Biochemist: The target is a heterokaryon incompatibility domain-containing protein from Hortaea werneckii, possibly just one domain: MDLAQNRDGTVQKLWPLDRGSIWKPLDKEKREIRILLLQPSEEEDDALYADLEVVSLDSKPEYKAISYVWGDASDTTVMFLNGGRAIEITRSLATALRRFRDSKVFVALWADAVCINQADLQERADQVRIMGKIFAAAVQVNVWLGRLSDRGWYEPFHNFYKATDMPPTEEILQRLEFFF

The starting binder is an antibody Fv: VH: EVQLQESGPSLVKPSQTLSLTCSVTGDPRDDLPYSWIRKFPGNKLEYMGYINDKGNTRYHPSLKSRISITRDTSKNQYYLQLNSVTTEDTATYYCASGELDVWGAGTTVTVSS VL: DIVLTQSPATLSVTPGDSVSLSCRASQSIRFFFHWYQQKSHESPRLLIKYTKYRESGIPSRFSGSGSGTDFTLSINSVETEDFGMYFCQQSDEFPPTFGGGTKLEIK

Co-folded model of the target and the binder:
């Protein structure tokens, strides 16, 4: 199950100007995913720039996966992909990306809202089917918690499940890191 | 590195078809849409429409009955046709790439008998 | 279509002055708002995209702000190369629409 940002079209609304082919097709037979290469910035409030790179899970790519609650789907902002092509993302995701952005080097991340072409129903289904493997293959799963108001006994399981709508495996649990 | 240059007639008679070409050099950015925009005397800008990298078009509703935007990917050229022109179509015509971040130099077209 | 109303129509200033240009939309366009500069005998040049993000190569003296229906372009310490026309544009609904322009001219 996708995160709270489902197929209502918030990310996939018809843009007044076509932005071209941002999401290059994935080959599911090669177990391909997209990795978000987040451009560094020394100022936290600087614009978010990133590249999408197609890789095979079989190549053992190094990346950190982001687990976060999408928040209010109508509260959005912009980030820029592949040399400046705008996409609309939730403010929750934008805040998480700024938290994980390095000041000097590109960081390799996976976030379903950006790394999956949400308008392509077949790709979305294929990627959701392997999402557990994507999280398990990550070097770390960054769990974005937001406020520190209440953290119960099952916080790792609960927060991951709330963000991804799937129970974490033991492999995933071992990779979780918590951020706010 | 992408450069756009419009070309075509500078004078067109009323009721004729205006035909313009946008030639793309340097980095062609052929995975992005290309748009036509015109600027009337008096500095009013009007977005006319686009063609995307799959050949799909979208036109300003007021022009939809008489506009056609096409492309030739082998030549890196984009074309505007505007049928049944009147003097009110006198303007400077621009092509632009992507999200209107790169514009051509523009070509001025006068519609007059 | 969404109407963008720019004010003032003309600003006369001396180099070194700081100025603000206003653009108001007929309905909320959230942050889908952009600023262009067009100098005499040149094509439009994208300055600020999505309300506040400067395009590459645009000097830091240019800044954008606003949301919803009210948007502002600020130029801190105007330089001689800044004189010309400024247009706002919305990209929230098709067709994209432009404002009527503000002329920035030397006093």
């Amino acid at each position: 199950m996708d995160l709270a940002q489902n197929r209502d079209g918030t990310v996939q609304k018809l843009w007044p100007l076509d932005r071209g082919s941002i999401w290059k097709p994935l080959d599911k037979e090669k177990r391909e995913i997209r990795i978000l290469l987040l451009q560094p910035s020394e100022e936290e409030d600087d614009a978010l720039y990133a590249d999408l790179e197609v890789v095979s899970l079989d190549s053992k790519p190094e990346y950190k996966a982001i687990s976060y609650v999408w928040g209010d789907a109508s509260d959005t902002t912009v980030m820029f992909l592949n040399g400046g092509r705008a996409i609309e993302i939730t403010r929750s995701l934008a805040t998480a990306l700024r938290r994980f952005r390095d000041s000097k080097v590109f960081v390799a991340l996976w976030a379903d809202a950006v790394c999956i072409n949400q308008a392509d129903l077949q790709e979305r289904a294929d990627q959701v089917r392997i999402m557990g493997k994507i999280f398990a293959a990550a070097v770390q799963v960054n769990v974005w918690l937001g406020r520190l108001s209440d953290r119960g006994w099952y916080e790792p399981f609960h927060n991951f499940y709330k963000a991804t709508d799937m129970p974490p495996t033991e492999e995933i649990l071992q990779r979780l890191e918590f951020f706010f | 590195e992408v450069q756009l240059q419009e070309s075509g007639p500078s004078l067109v008679k009323p009721s004729q078809t205006l035909s313009l070409t946008c030639s793309v050099t340097g980095d062609p950015r052929d995975d992005l849409p290309y748009s036509w925009i015109r600027k009337f005397p008096g500095n009013k800008l009007e977005y006319m429409g686009y063609i995307n990298d799959k050949g799909n078009t979208r036109y300003h509703p007021s022009l939809k009955s008489r506009i056609s935007i096409t492309r030739d990917t082998s030549k890196n050229q984009y074309y505007l046709q505007l049928n049944s022109v009147t003097t009110e179509d006198t303007a400077t015509y621009y092509c632009a790439s992507g999200e209107l971040d790169v514009w051509g130099a523009g070509t001025t077209v006068t519609v007059s008998s | 279509d969404i109407v963008l109303t720019q004010s003032p129509a003309t600003l006369s200033v001396t180099p070194g002055d700081s100025v603000s240009l206003s653009c108001r939309a007929s309905q909320s366009i959230r942050f889908f708002f952009h600023w262009y500069q067009q100098k005499s005998h040149e094509s439009p040049r994208l300055l600020i995209k999505y309300t506040k993000y400067r395009e590459s190569g645009i000097p830091s003296r240019f800044s954008g702000s606003g949301s919803g229906t009210d948007f502002t372009l600020s130029i801190n310490s105007v330089e001689t190369e800044d004189f010309g026309m400024y247009f706002c544009q919305q990209s929230d609904e098709f067709p994209p629409t432009f404002g009527g322009g503000t002329k920035l001219e030397i006093k």

Where does it sit?

Structural biologist: Across the target's loop around W15 and D18 and its strands carrying T76 to F80 and R85 to E88. HC and LC mark the binder's heavy and light chains, each numbered sequentially. All structures and binding effects here come from computation, not measurement. Each design is compared with the parent, the best so far.

Biochemist: Do HC S35E, LC K49R and LC Y53R together improve affinity?

Structural biologist: No, predicted affinity drops sharply, and no reliable pose emerges. In the parent, HC S35 grazes target L17, framework residue LC K49 hydrogen-bonds to target Y49, and LC Y53 covers target A47, V78 and F80. Added charges may suit these greasy surroundings poorly, but no swap is isolated.

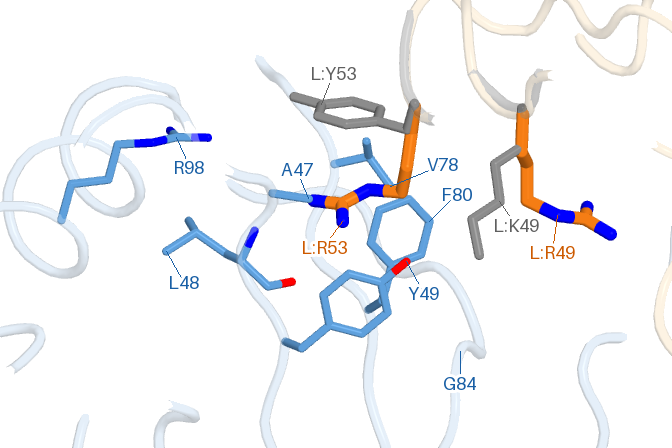
LC Y53R and K49R overlaid near target Y49, V78 and F80, with old side chains gray, new ones orange and target residues blue. In every panel, a dashed line is a polar contact in that particular model; some don't hold up in repeat predictions, and the text doesn't count them.

Biochemist: Does HC N52R with LC S91Y make a better or worse binder?

Structural biologist: A far worse one, by prediction, with no dependable placement. HC N52, in CDR-H2, hydrogen-bonds to target D18, while LC S91 skims target P16. Both replacements are bulkier, so crowding is plausible.

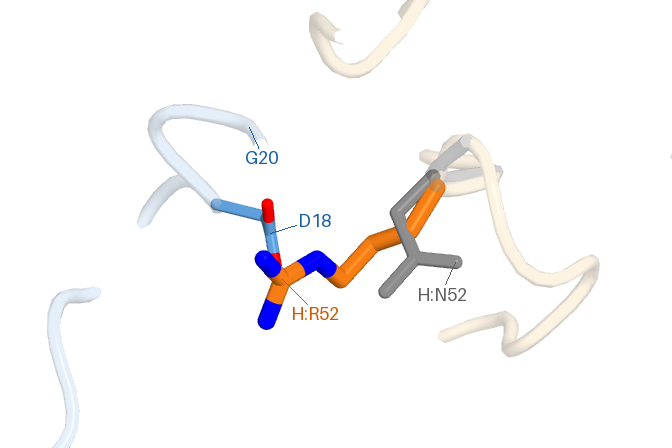
HC N52R overlaid beside target D18 and G20.

Biochemist: Does the HC D31Y variant hold on as well as before?

Structural biologist: No, its modelled hold is much weaker and its pose uncertain. This CDR-H1 aspartate forms a salt bridge with target R85 and a backbone hydrogen bond with target S21. Tyrosine cannot supply the negative charge, which may explain the loss.

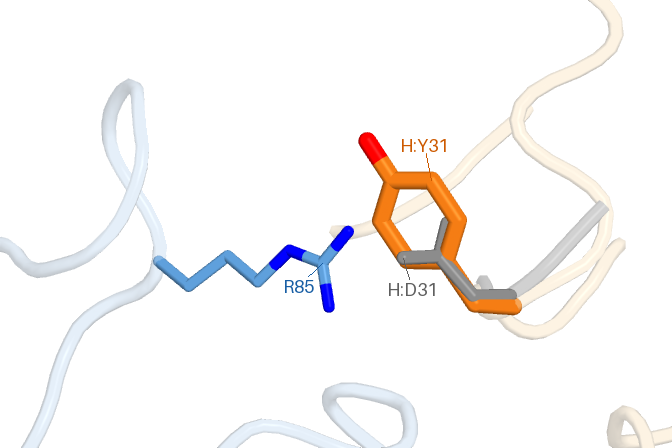
HC D31Y overlaid beside target R85.

Biochemist: Does LC Y53V alone raise affinity?

Structural biologist: No, computed affinity falls steeply, with no trustworthy pose. This CDR-L2 ring lies against target A47, V78 and F80. Valine is hydrophobic too, but its short, branched shape is probably a poor substitute.

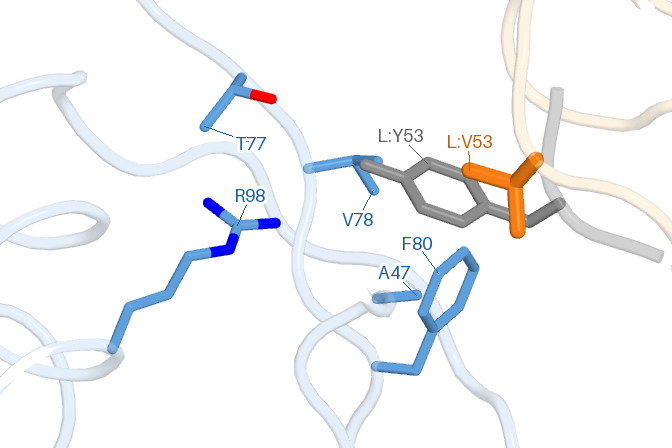
LC Y53V near target A47, V78 and F80.

Biochemist: Is the binder better or worse with HC R58Y?

Structural biologist: Better, as predicted, so this becomes the parent. The CDR-H2 arginine only brushes target L14 to P16, whereas tyrosine rests against target D2 and hydrogen-bonds to it. The pose shifts: LC S91 and P96 meet target W15, and HC R29 bonds to target N82's backbone. Some contacts go, including HC D31's salt bridge, so the gain may reflect the whole rearrangement.

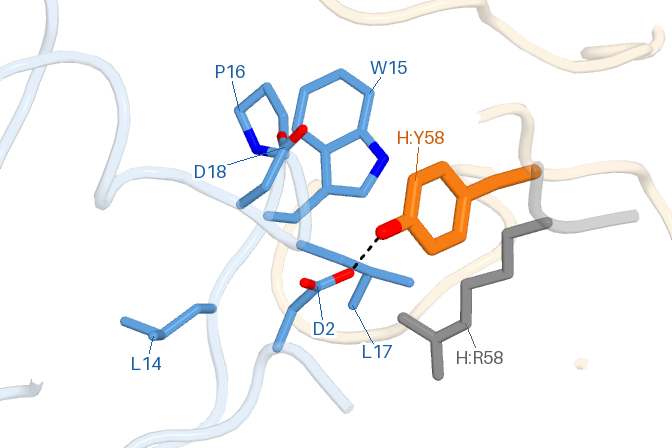
HC R58Y with target D2 and L14 through D18.

Biochemist: Does the HC N52K variant keep its grip?

Structural biologist: No, the predicted grip is far weaker, with no settled pose. Asparagine hydrogen-bonds to target D18. Lysine could in principle pair with that acid, so I suspect fit matters more than charge here.

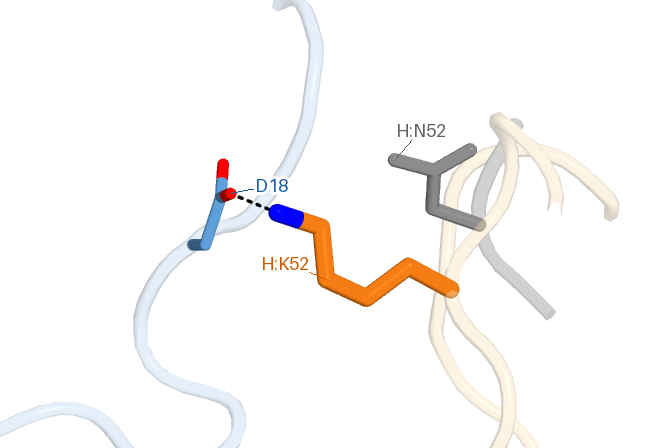
HC N52K beside target D18.

Biochemist: Does HC Y58K improve affinity?

Structural biologist: No, expected affinity plunges and the placement becomes unreliable. The swap removes the ring and hydroxyl that meet target D2. Like the original arginine, a flexible cation seems to serve less well than tyrosine.

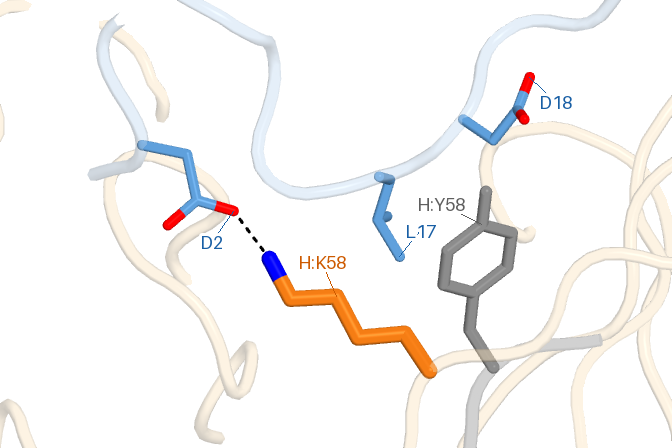
HC Y58K near target D2, L17 and D18.

Biochemist: Does LC Y50P give a better or worse binder?

Structural biologist: Much worse in the model, which finds no convincing pose. This tyrosine covers target V78, F80 and A86. Proline removes that broad hydrophobic contact and may also distort CDR-L2.

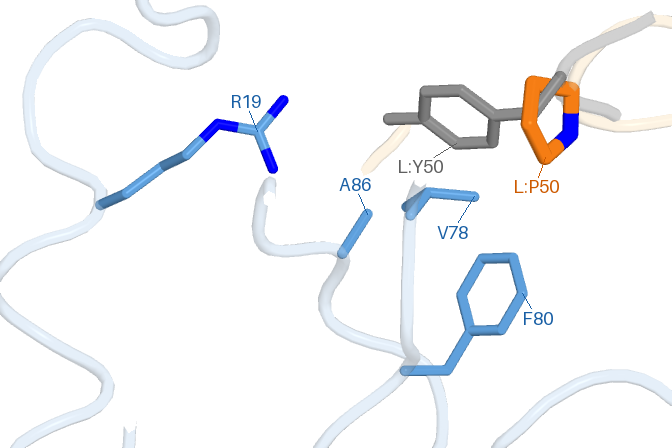
LC Y50P overlaid near target V78, F80 and A86.

Biochemist: With HC Y58G and LC F31R, does it hold on as well?

Structural biologist: No, it is predicted to hold far less well, without a clear pose. The swaps remove the HC tyrosine on target D2 and the CDR-L1 ring against target T76, T77 and E88. Either loss could be responsible.

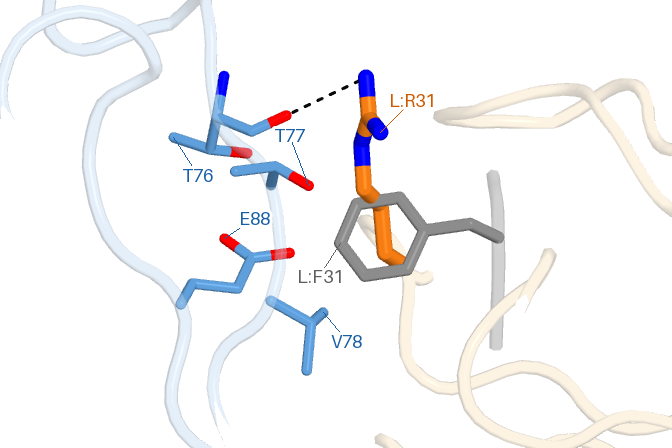
LC F31R near target T76, T77 and E88.

Biochemist: Does affinity rise with HC Y50R?

Structural biologist: No, modelled affinity drops heavily, and the pose is unresolved. This CDR-H2 tyrosine hydrogen-bonds to the backbone of target L17. Arginine can donate hydrogen bonds too, but presumably fits this spot less well.

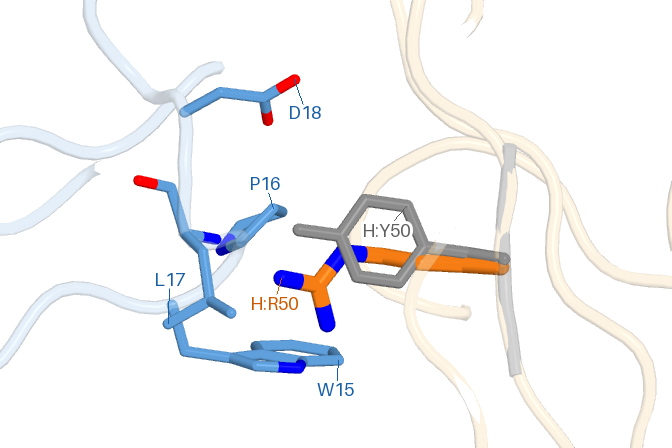
HC Y50R overlaid near target W15 through D18.

Biochemist: Do LC F31Y and LC F32Y make it better or worse?

Structural biologist: Better, by prediction, and both carry forward. The parent's phenylalanines rest on target T76, T77 and E88. LC Y31 now hydrogen-bonds to target T76 and reaches V78, while LC Y32 hydrogen-bonds to target E88 and touches P16. HC D31 also regains its bridge to target R85. Keeping the rings while adding hydroxyls seems to suit this polar surface, though neither swap gets sole credit.

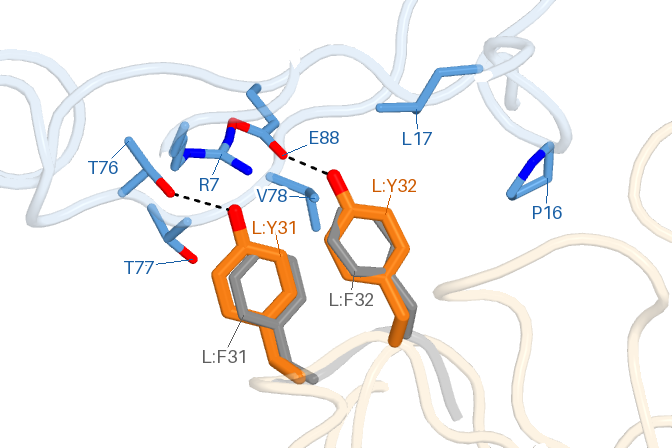
LC F31Y and F32Y with target P16, T76, V78 and E88.

Biochemist: Does HC Y58G alone preserve the hold?

Structural biologist: No, the computed hold weakens. In this parent the tyrosine merely grazes target D18, and glycine makes no lasting contact. Yet the pose shifts, losing the hydrogen bonds from HC N52 to target D18 and HC E99 to target A86's backbone, though HC K54 gains a salt bridge to target D18. The ring may help position its neighbours.

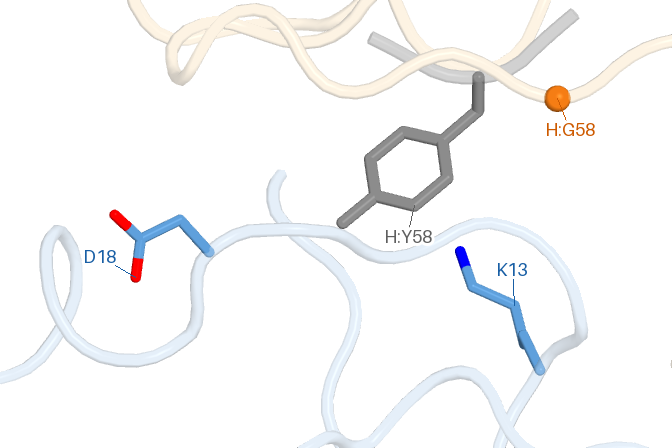
HC Y58G near target K13 and D18.

Biochemist: Do HC Y50A, HC N52H and LC R30W improve affinity?

Structural biologist: No, predicted affinity falls a long way, with no credible pose. In the parent, both HC residues hydrogen-bond to target D18, HC Y50 also touches target W15, and LC R30 forms a salt bridge with target E88. With all of these disturbed, the causes cannot be separated.

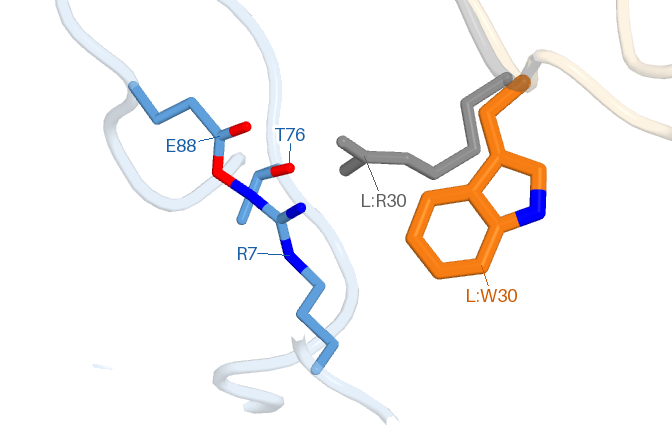
LC R30W overlaid near target R7, T76 and E88.

Biochemist: Is LC Y31P with LC S91Q a better or worse binder?

Structural biologist: Far worse, computationally, and its placement is uncertain. Proline lacks the ring and hydroxyl that engage target T76 to V78. Glutamine may crowd the spot where the small CDR-L3 serine meets target W15 and P16.

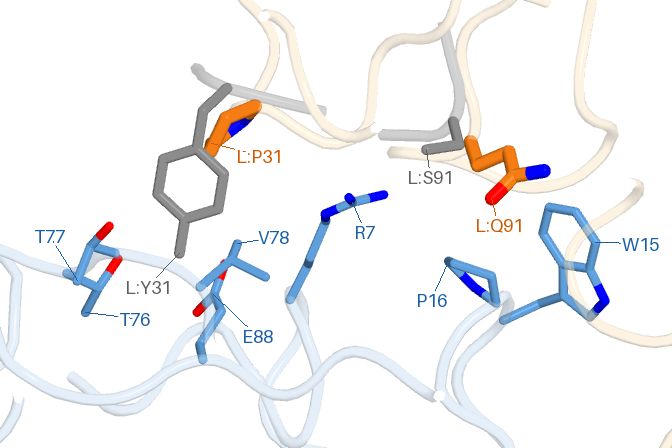
LC Y31P and S91Q with target W15, P16 and T76 through V78.

Biochemist: Does it still hold on with HC R29Y, HC P33R and HC K54Y?

Structural biologist: Yes, and the predicted hold improves, making this the parent. HC R29 sits near the like-charged target R85, whereas tyrosine settles against target N82 and G83. HC K54 only skims target G20, while tyrosine hydrogen-bonds to its backbone. HC P33 has no steady contact, and its replacement lies against target R85 despite their shared charge.

Elsewhere, HC D53 gains a salt bridge to target R85 and HC Y58 bonds to target D2 again, while HC L32 and E99 each give up a contact. Neutral rings plausibly suit these loops, but the individual contributions are unknown.

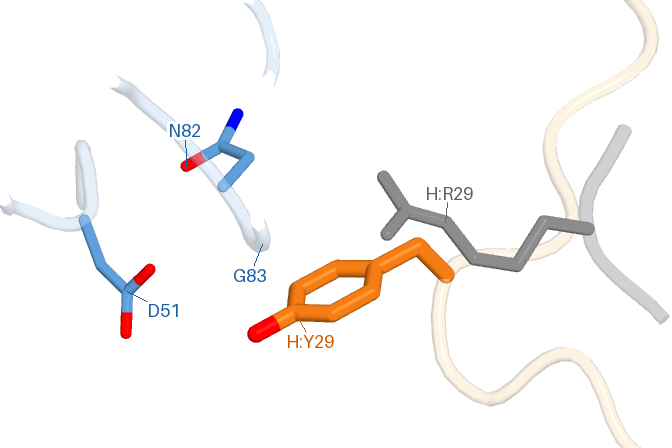
HC R29Y near target N82 and G83, with the earlier binder overlaid on the new pose.

Biochemist: Do LC Y50F and LC Y53A raise affinity?

Structural biologist: No, expected affinity drops. Phenylalanine keeps the contacts with target V78, F80 and A86, but alanine retains only F80, losing A47 and V78. The pose shifts and HC Y58 releases target D2. Reduced coverage is a likely cause, though the contacts don't explain why this pair keeps a pose when valine at LC 53, in an earlier parent, does not.

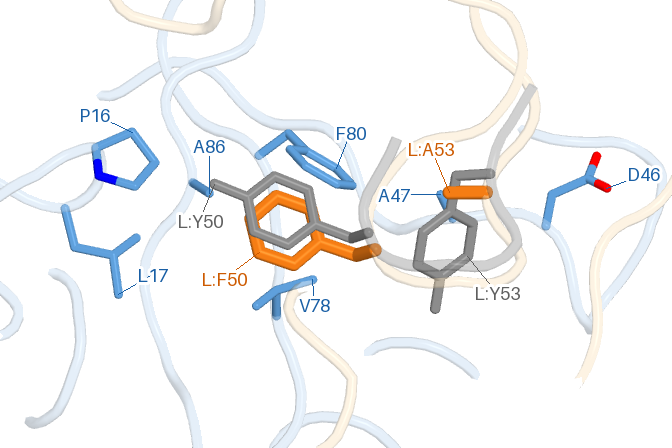
LC Y50F and Y53A with target A47, V78, F80 and A86.

Biochemist: Do LC Y31N and LC D92T make a better or worse binder?

Structural biologist: A much worse one, as modelled. Asparagine keeps none of the tyrosine's contacts with target T76 to V78. The CDR-L3 threonine trades a salt bridge with target K13 for a backbone hydrogen bond with target W15. HC Y58 loses target D2, and HC D53 approaches the like-charged target D18.

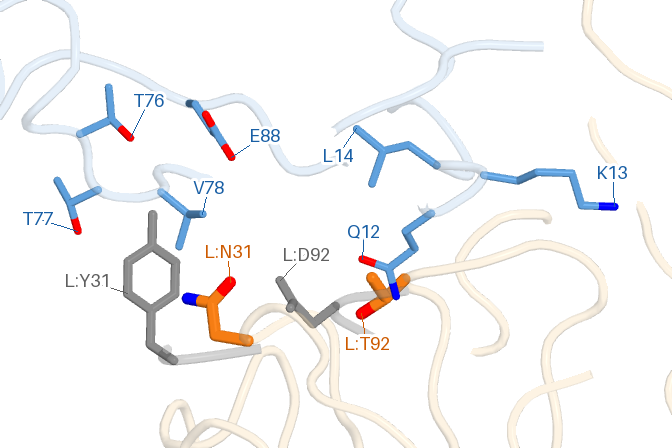
LC Y31N and D92T with target K13 and T76 through V78.

Biochemist: Which design comes out best overall?

Structural biologist: The one carrying HC R29Y, P33R, K54Y and R58Y with LC F31Y and F32Y. It is predicted to bind far better than the start, with a confidently modelled interface: VH: EVQLQESGPSLVKPSQTLSLTCSVTGDPYDDLRYSWIRKFPGNKLEYMGYINDYGNTYYHPSLKSRISITRDTSKNQYYLQLNSVTTEDTATYYCASGELDVWGAGTTVTVSS VL: DIVLTQSPATLSVTPGDSVSLSCRASQSIRYYFHWYQQKSHESPRLLIKYTKYRESGIPSRFSGSGSGTDFTLSINSVETEDFGMYFCQQSDEFPPTFGGGTKLEIK

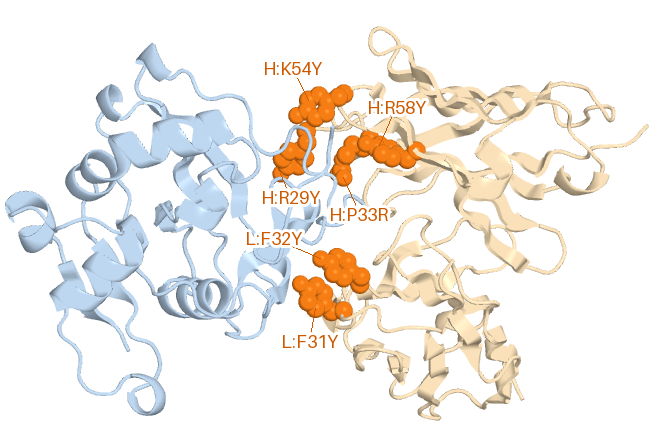
The final complex, target pale blue and binder pale orange, with changed side chains as orange spheres.

Biochemist: What does this target want from a binder?

Structural biologist: The predictions favor aromatic rings at LC 50 and 53, over the target's hydrophobic V78 and F80. They favor tyrosine where a ring can also hydrogen-bond: LC 31 at target T76, LC 32 at target E88 and HC 58 at target D2. Tyrosines at HC 29 and 54 belong to the best design too, though neither is assessed alone.

They also favor keeping the charge pairs: HC D31 and D53 with target R85, LC R30 with target E88, and LC D92 with target K13. HC Y50 and N52 are best retained near target D18. Avoid shrinking the contact rings or replacing them with proline, and avoid long cations at HC 50, 52 and 58, even with target acids nearby.